The target was a protein-glutamate methylesterase from Bacteroidales.

Target sequence: MKHEALVIGGSAGSFRVIANLLEVLSGYLSIPVFLCLHRLKQVRKGFEETLANISSLTLTEPFDKEKIKAGRIYLAPANYHMLIENKKMIALSIDDPIQYSRPSIDICFASAAEVYKQGSLAILLSGGNQDGTEGIAAVKRLGGYTIVQDPADCEISTMCESAINLTIPDQILTIREIIEFVSLL

Starting minibinder sequence: DKKDLLKKLEEEFEKFEKLFEELQKEFKGDNEEERRLAHEADNLVDEVWILYLAGKRGKVDTEMIKEFIDVVEFMIEELEEMLEELRQ

Predicted complex (target, then binder):
């Protein structure tokens, strides 16, 4: 496998796809997964527990400076930006929201791209704003592999359209094709 | 009790969805507060769907459901206040 990390980003309309992805991710996966979803700050613990109950892999919200382990899913905490600081460590930030959101997909994707370069694999899903556009561009520019959900297949296509308008991704895939791609990792 | 809480959540969520749909017809589209509230409301929709999925699989406890009921009720109040202001 040439991939060293998987980053997944999404907002409105993406969570049903996320549930399917969490179910198909292999229990033998040898790379870390960074999951960055636009989330309500008012839901403190229920969301993490809900996703962890669906996932076959260990899924947790990291604390600041948490060690990165292979085969784990790190869910960006509500009201914090999640950054991949290096291949061994996650950092959390309270910098201003981007497009009304902490976490920001742009920050998560760009920081992962700086660390993993050509080893990064990024998937951008449905959403209603432009967050993720610069992140996909950064992953592509730094040699990573970029997948964007087909806008015609998105419940809310704004996020994916914005990303494609700035950067030609390596693949534009439907939900079914993304699920199949992820199942083979 | 869990079944009763899920039914309560469903009732409150339907009220929220109808109110949000109504509010979106009143949005003018150039107000930062309207855009922030719309973003947060869209996020709530997705988070509730995830909770429903987990609940149908028997993987959710009553405290998680109560938290979501509280959040939905909070958002209903925010939407009602915004709608009242827009109609004045």
């Amino acid at each position: 496998m040439k991939h060293e990390a998987l980053v997944i980003g999404g907002s409105a309309g993406s969570f049903r796809v996320i549930a399917n992805l969490l179910e198909v991710l292999s229990g033998y996966l040898s790379i870390p997964v960074f999951l960055c979803l636009h989330r309500l700050k008012q839901v403190r613990k229920g969301f993490e527990e809900t996703l962890a109950n669906i996932s076959s892999l260990t899924l947790t919200e990291p604390f600041d400076k948490e060690k990165i382990k292979a085969g784990r899913i790190y869910l960006a905490p509500a009201n914090y930006h999640m950054l991949i600081e290096n291949k061994k460590m996650i950092a959390l930030s309270i910098d201003d929201p981007i497009q009304y959101s902490r976490p920001s997909i742009d920050i998560c994707f760009a920081s992962a791209a700086e660390v993993y370069k050509q080893g990064s694999l990024a998937i951008l899903l449905s959403g209603g704003n432009q967050d993720g556009t610069e992140g996909i561009a950064a992953v592509k520019r730094l040699g990573g592999y970029t997948i964007v959900q087909d806008p015609a297949d998105c419940e809310i296509s704004t996020m994916c359209e914005s990303a494609i308008n700035l950067t030609i991704p390596d693949q534009i895939l439907t939900i079914r094709e993304i699920i199949e791609f992820v199942s083979l990792l | 009790d869990k079944k009763d809480l899920l039914k309560k959540l469903e009732e409150e969520f339907e009220k929220f969805e109808k109110l949000f749909e109504e509010l979106q017809k009143e949005f003018k589209g150039d107000n930062e507060e309207e855009r922030r509230l719309a973003h947060e409301a869209d996020n709530l929709v997705d988070e509730v769907w995830i909770l429903y999925l987990a609940g149908k699989r028997g993987k959710v406890d009553t405290e998680m459901i109560k938290e979501f009921i509280d959040v939905v009720e909070f958002m209903i109040e925010e939407l009602e206040e915004m709608l009242e202001e827009l109609r004045q």

All structures and binding changes described here were computed, not measured.

The first variant was H39F+E40M+L53N. In the starting binder, H39 lay against target H38 and Y100, E40 met target L40, and L53 grazed target A19 and I54. Given these mutations, the model expected essentially unaltered binding, so the starting design remained the baseline. F39 and M40 kept the old contacts, with F39 adding target S101, while N53 made no steady contact. Small gains and losses may have cancelled.

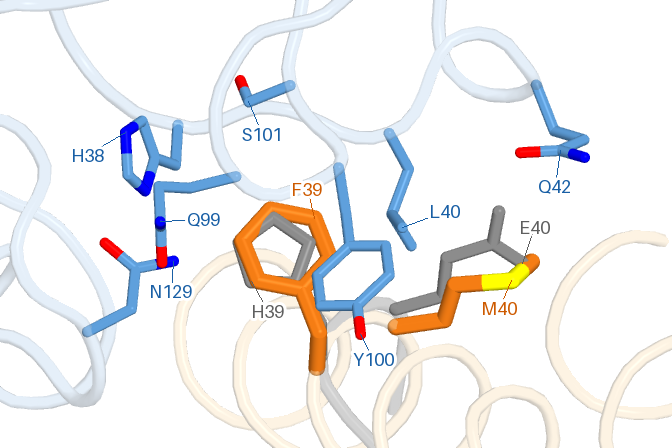
H39F and E40M near target H38, L40, Y100 and S101, with old side chains gray, new ones orange and target residues blue. In every panel, a dashed line is a polar contact in that particular model; the text goes by what most predictions agree on, which may be fewer bonds.

In D46E+I50L+V71A, the original D46 had hydrogen-bonded to the target backbone at G13, S14 and F15, I50 had touched target F15, T50 and L51, and V71 target Q42 and V43. This variant was predicted to bind more tightly and became the baseline. E46 retained backbone bonds, L50 additionally reached target F47 and I54, and A71 kept only glancing contact. Leucine may have fitted the hydrophobic patch better, although its contribution was not isolated.

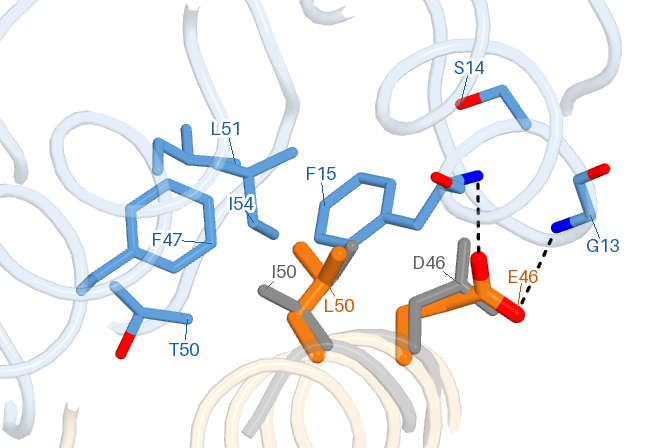
D46E and I50L with target G13, S14, F15, F47, T50, L51 and I54.

E40N+N43V changed two helix 2 residues that rested on target L40, with N43 also touching target H38 and R39. The pair appeared to leave predicted affinity higher and was carried forward. Both new residues kept the same partners, and binder W49 gained contact with target F15. Valine in place of a polar amide, and one less charge, plausibly suited the nonpolar surface of target L40.

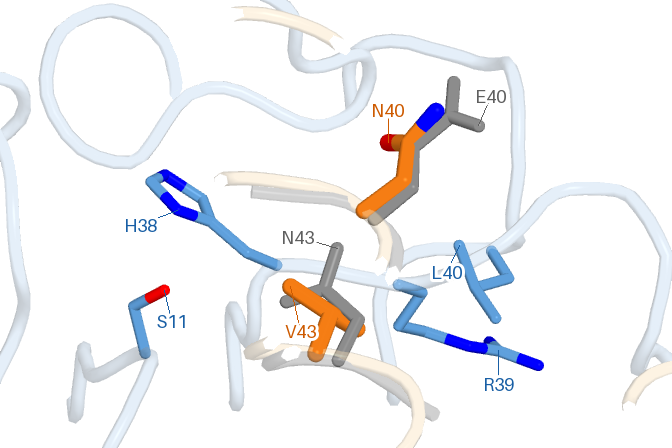
E40N and N43V beside target H38, R39 and L40.

N40L+R57F replaced the asparagine beside target L40 and the arginine that formed a salt bridge with target E23. The modelled interaction was greatly weakened, and the baseline stood. The new leucine only brushed the target, F57 found no steady partner, and binder R35 and E67 each lost hydrogen bonding. Removal of the charge pair was one likely cause.

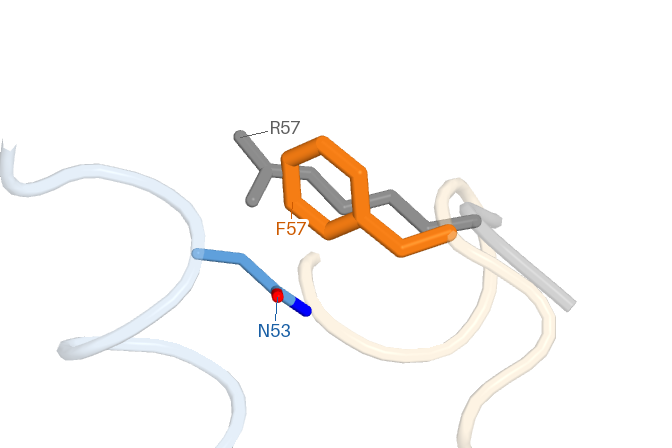
R57F near target N53, with the old binder laid onto the new pose.

H39T+R57W altered the histidine against target H38 and Y100, along with the same salt-bridging arginine. The model expected sharply diminished binding, and neither mutation was kept. T39 lost steady contact, while W57 lay against target E23 and I54 but offered no positive charge. Either the shorter side chain at 39 or the missing salt bridge could have been responsible.

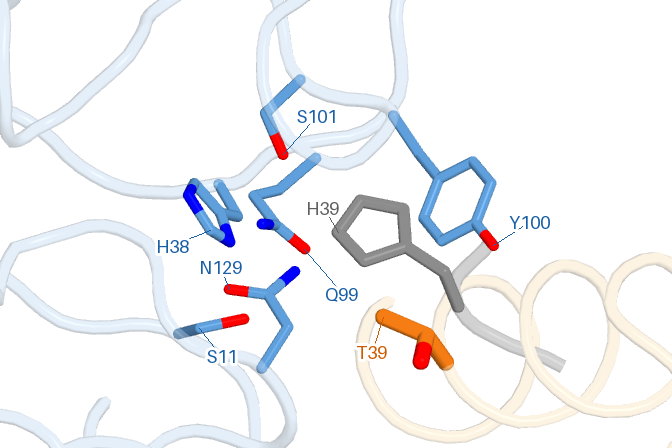
H39T with target H38, Y100 and S101.

E32Y+F74V involved the binder's E32, hydrogen-bonded to target Y100, and F74, which touched target Q42. The variant was predicted to bind about as tightly as the baseline and was not adopted. Y32 still met target Y100 without the hydrogen bond, and V74 still reached target Q42, suggesting that both positions were tolerant.

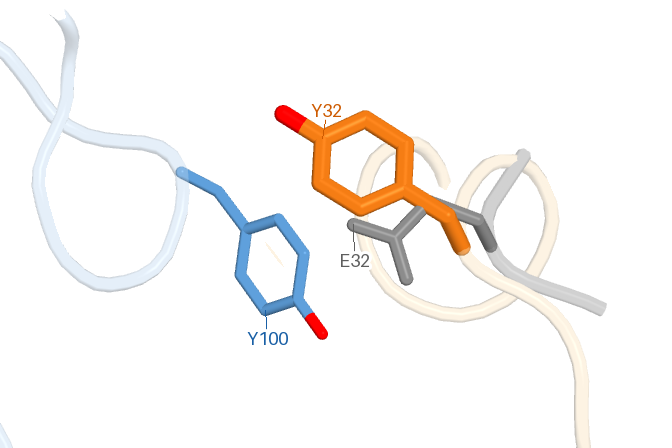
E32Y beside target Y100.

Before L44Y+E46D+K59E, binder L44 touched target L40, E46 bonded to the backbone of target G13 through F15, and K59 lay against target N53 with a backbone hydrogen bond. The mutations left computed affinity far lower and were discarded. Y44 kept its partner, but D46 lost the bond to target F15, and E59 disengaged. The lost polar contacts probably mattered, though their shares could not be separated.

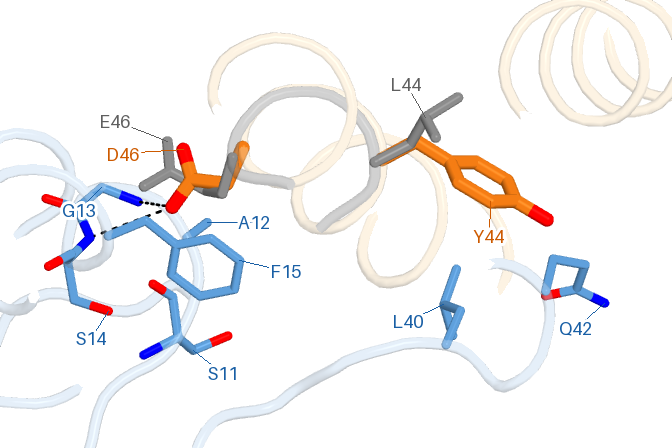
E46D and L44Y with target A12, G13, S14, F15 and L40.

R35I+E67D replaced residues that hydrogen-bonded to target Y100 and to the backbone of target R44, K45 and G46, respectively. The predicted interaction was roughly preserved, and the baseline did not change. I35 touched target Y100 without a hydrogen bond, while D67 maintained the backbone bonds. A shorter carboxylate side chain therefore seemed sufficient at 67.

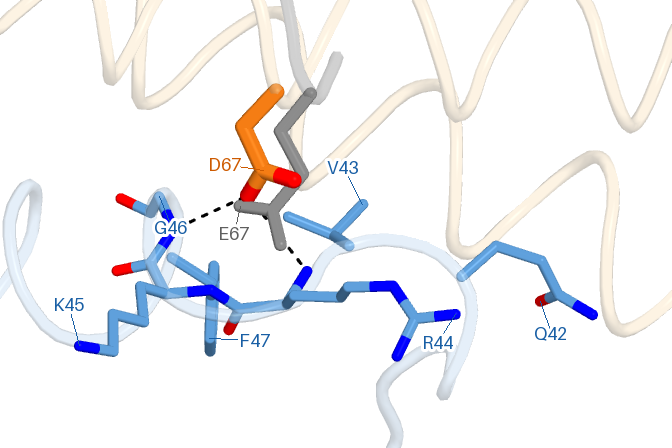
E67D against target V43, R44, K45 and G46.

E46L+E47L+E67Y removed three glutamates that bonded to the target backbone, at G13 through F15, at L40, and at R44 through G46, respectively. Given this change, the model expected diminished binding, so the glutamates stayed. The replacements still touched the target, but all those hydrogen bonds disappeared. Nonpolar contact apparently could not substitute for carboxylates accepting bonds from backbone amides.

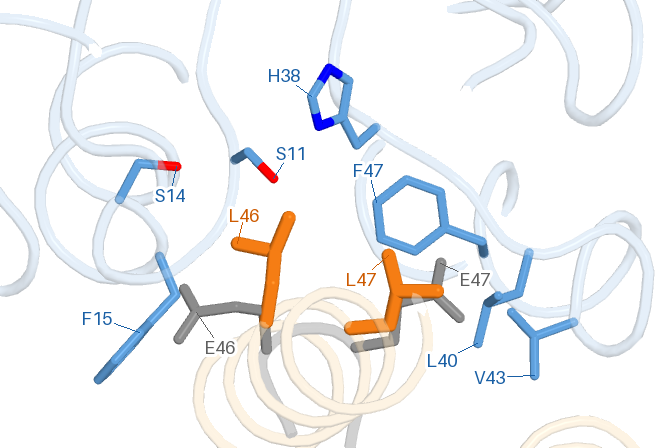
E46L and E47L with target S11, F15, L40, V43 and F47.

L53Y+D61N changed a leucine in slight contact with target A19 and I54, and an aspartate close to the like-charged target E49. This variant was predicted to bind more tightly and became the baseline. Y53 settled against target A19, E23 and I54 and hydrogen-bonded to that glutamate, while neutral N61 only skimmed target E49. The longer reach of tyrosine and the relief of repulsion may both have helped.

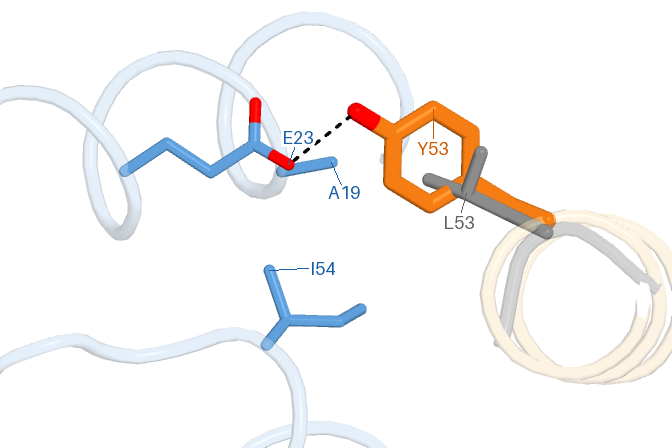
L53Y with target A19, E23 and I54.

In R35M+M64L+D70E, the former R35 had bonded to target Y100, M64 had rested on target E49 and T50, and D70 had lacked a steady partner. Modelled affinity came out lower, and the variant was set aside. M35 touched target Y100 without the bond, L64 met target G46 instead of the methionine's partners, and E70 remained free. Either altered contact could have explained the decline.

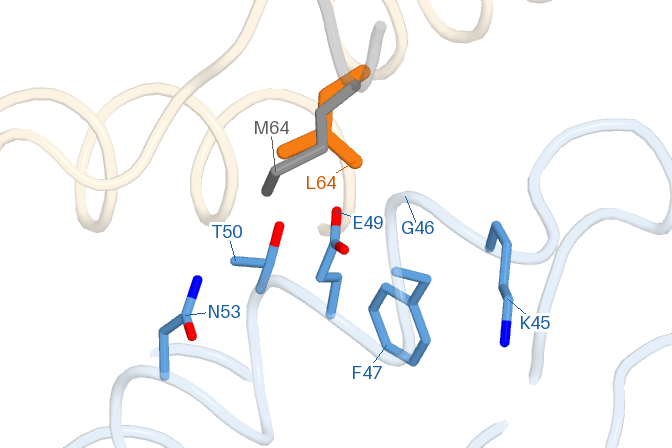
M64L near target G46, E49 and T50.

K2V+R35M combined a mutation in helix 1, where K2 made no steady target contact, with replacement of the arginine bonded to target Y100. The computed interaction was about the same, and the baseline was retained. V2 stayed out of the interface, and M35 still lay against target Y100. As with isoleucine there, the hydrogen bond appeared dispensable.

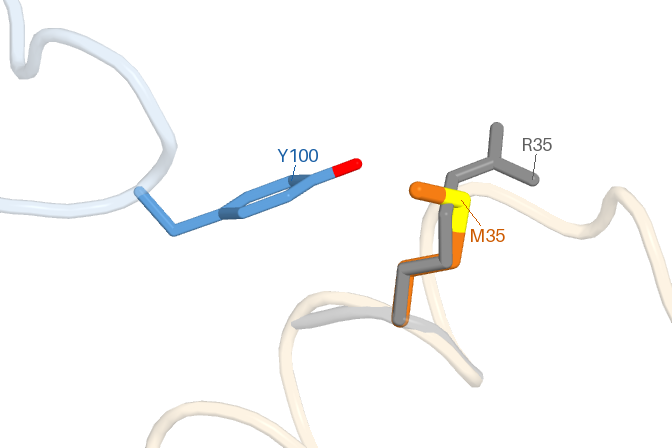
R35M beside target Y100.

M64L+D70E changed the methionine on target E49 and T50 and the unengaged aspartate, leaving binder R35 intact. The model expected reduced binding, and the pair was dropped. L64 touched target G46 and E49 but not T50. Because E70 again made no steady contact, position 64 was the likelier cause.

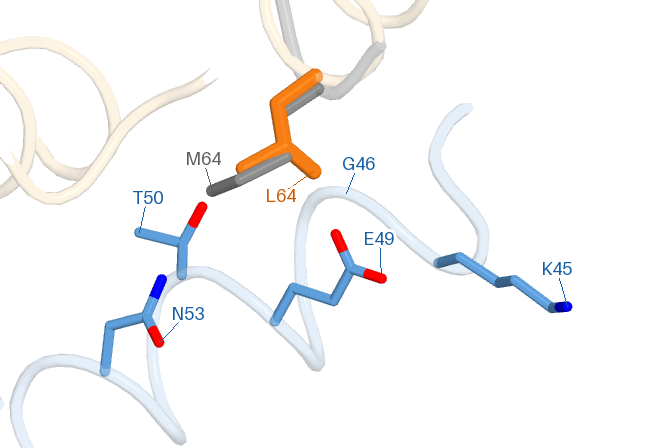
M64L with target K45, G46, E49 and T50.

E63R+M64L replaced E63, which had no steady target contact, together with the same methionine. The variant was predicted to bind less tightly than the baseline and was not kept. R63 formed a salt bridge with target E49, yet L64 again missed target T50. The added charge pair seemingly did not compensate.

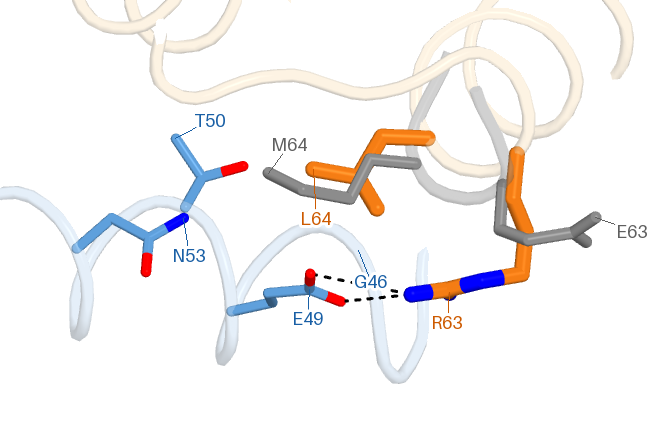
E63R and M64L near target G46, E49, T50 and N53.

V43T+M64L paired that methionine mutation with a change to the binder valine against target H38, R39 and L40. It appeared to leave predicted affinity lower, and the baseline held. T43 lost target H38, and L64 lacked contact with target T50. M64L was never tested alone, but every variant containing it fared worse, suggesting that the longer, flexible methionine fitted this surface better.

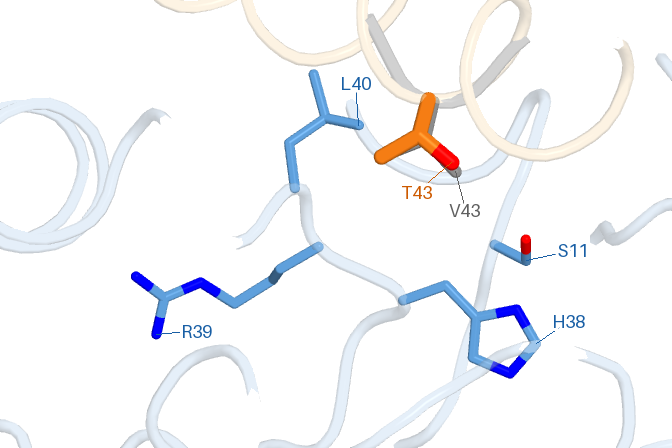
V43T beside target H38, R39 and L40.

The best design carried E40N+N43V+D46E+I50L+L53Y+D61N+V71A. It was predicted to bind far better than the starting design, with a confidently modelled interface.

Final sequence: DKKDLLKKLEEEFEKFEKLFEELQKEFKGDNEEERRLAHNADVLVEEVWLLYYAGKRGKVNTEMIKEFIDAVEFMIEELEEMLEELRQ

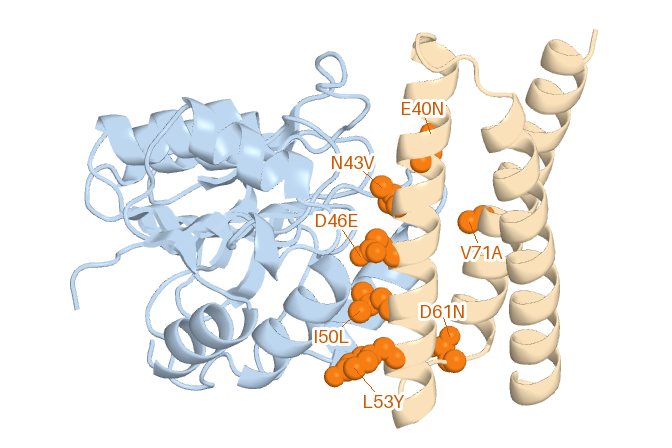
The final complex, with the target pale blue, the binder pale orange and side chains that differ from the start as orange spheres.

Overall, the predictions favored a binder whose helices 2 and 3 offered carboxylates to the target backbone: glutamate at 46 and 47, and glutamate or aspartate at 67. Around these, they favored leucine at 50 in the patch formed by target F15, F47, L51 and I54, tyrosine at 53 reaching target E23, and methionine at 64 on target T50. Valine at 43 and asparagine at 40 suited the region of target L40, and a neutral residue at 61 suited the vicinity of target E49. Binder positions 32, 35 and 74 tolerated the substitutions tried.

The predictions disfavored trading the backbone-binding carboxylates for hydrophobic or aromatic residues, and placing leucine at 64. The largest losses came in variants with an aromatic residue replacing binder R57, one also shortening H39, or with glutamate replacing binder K59, although the R57 salt bridge was not among the final design's contacts. Since mutations were always made in combination, each single-position preference remained an inference.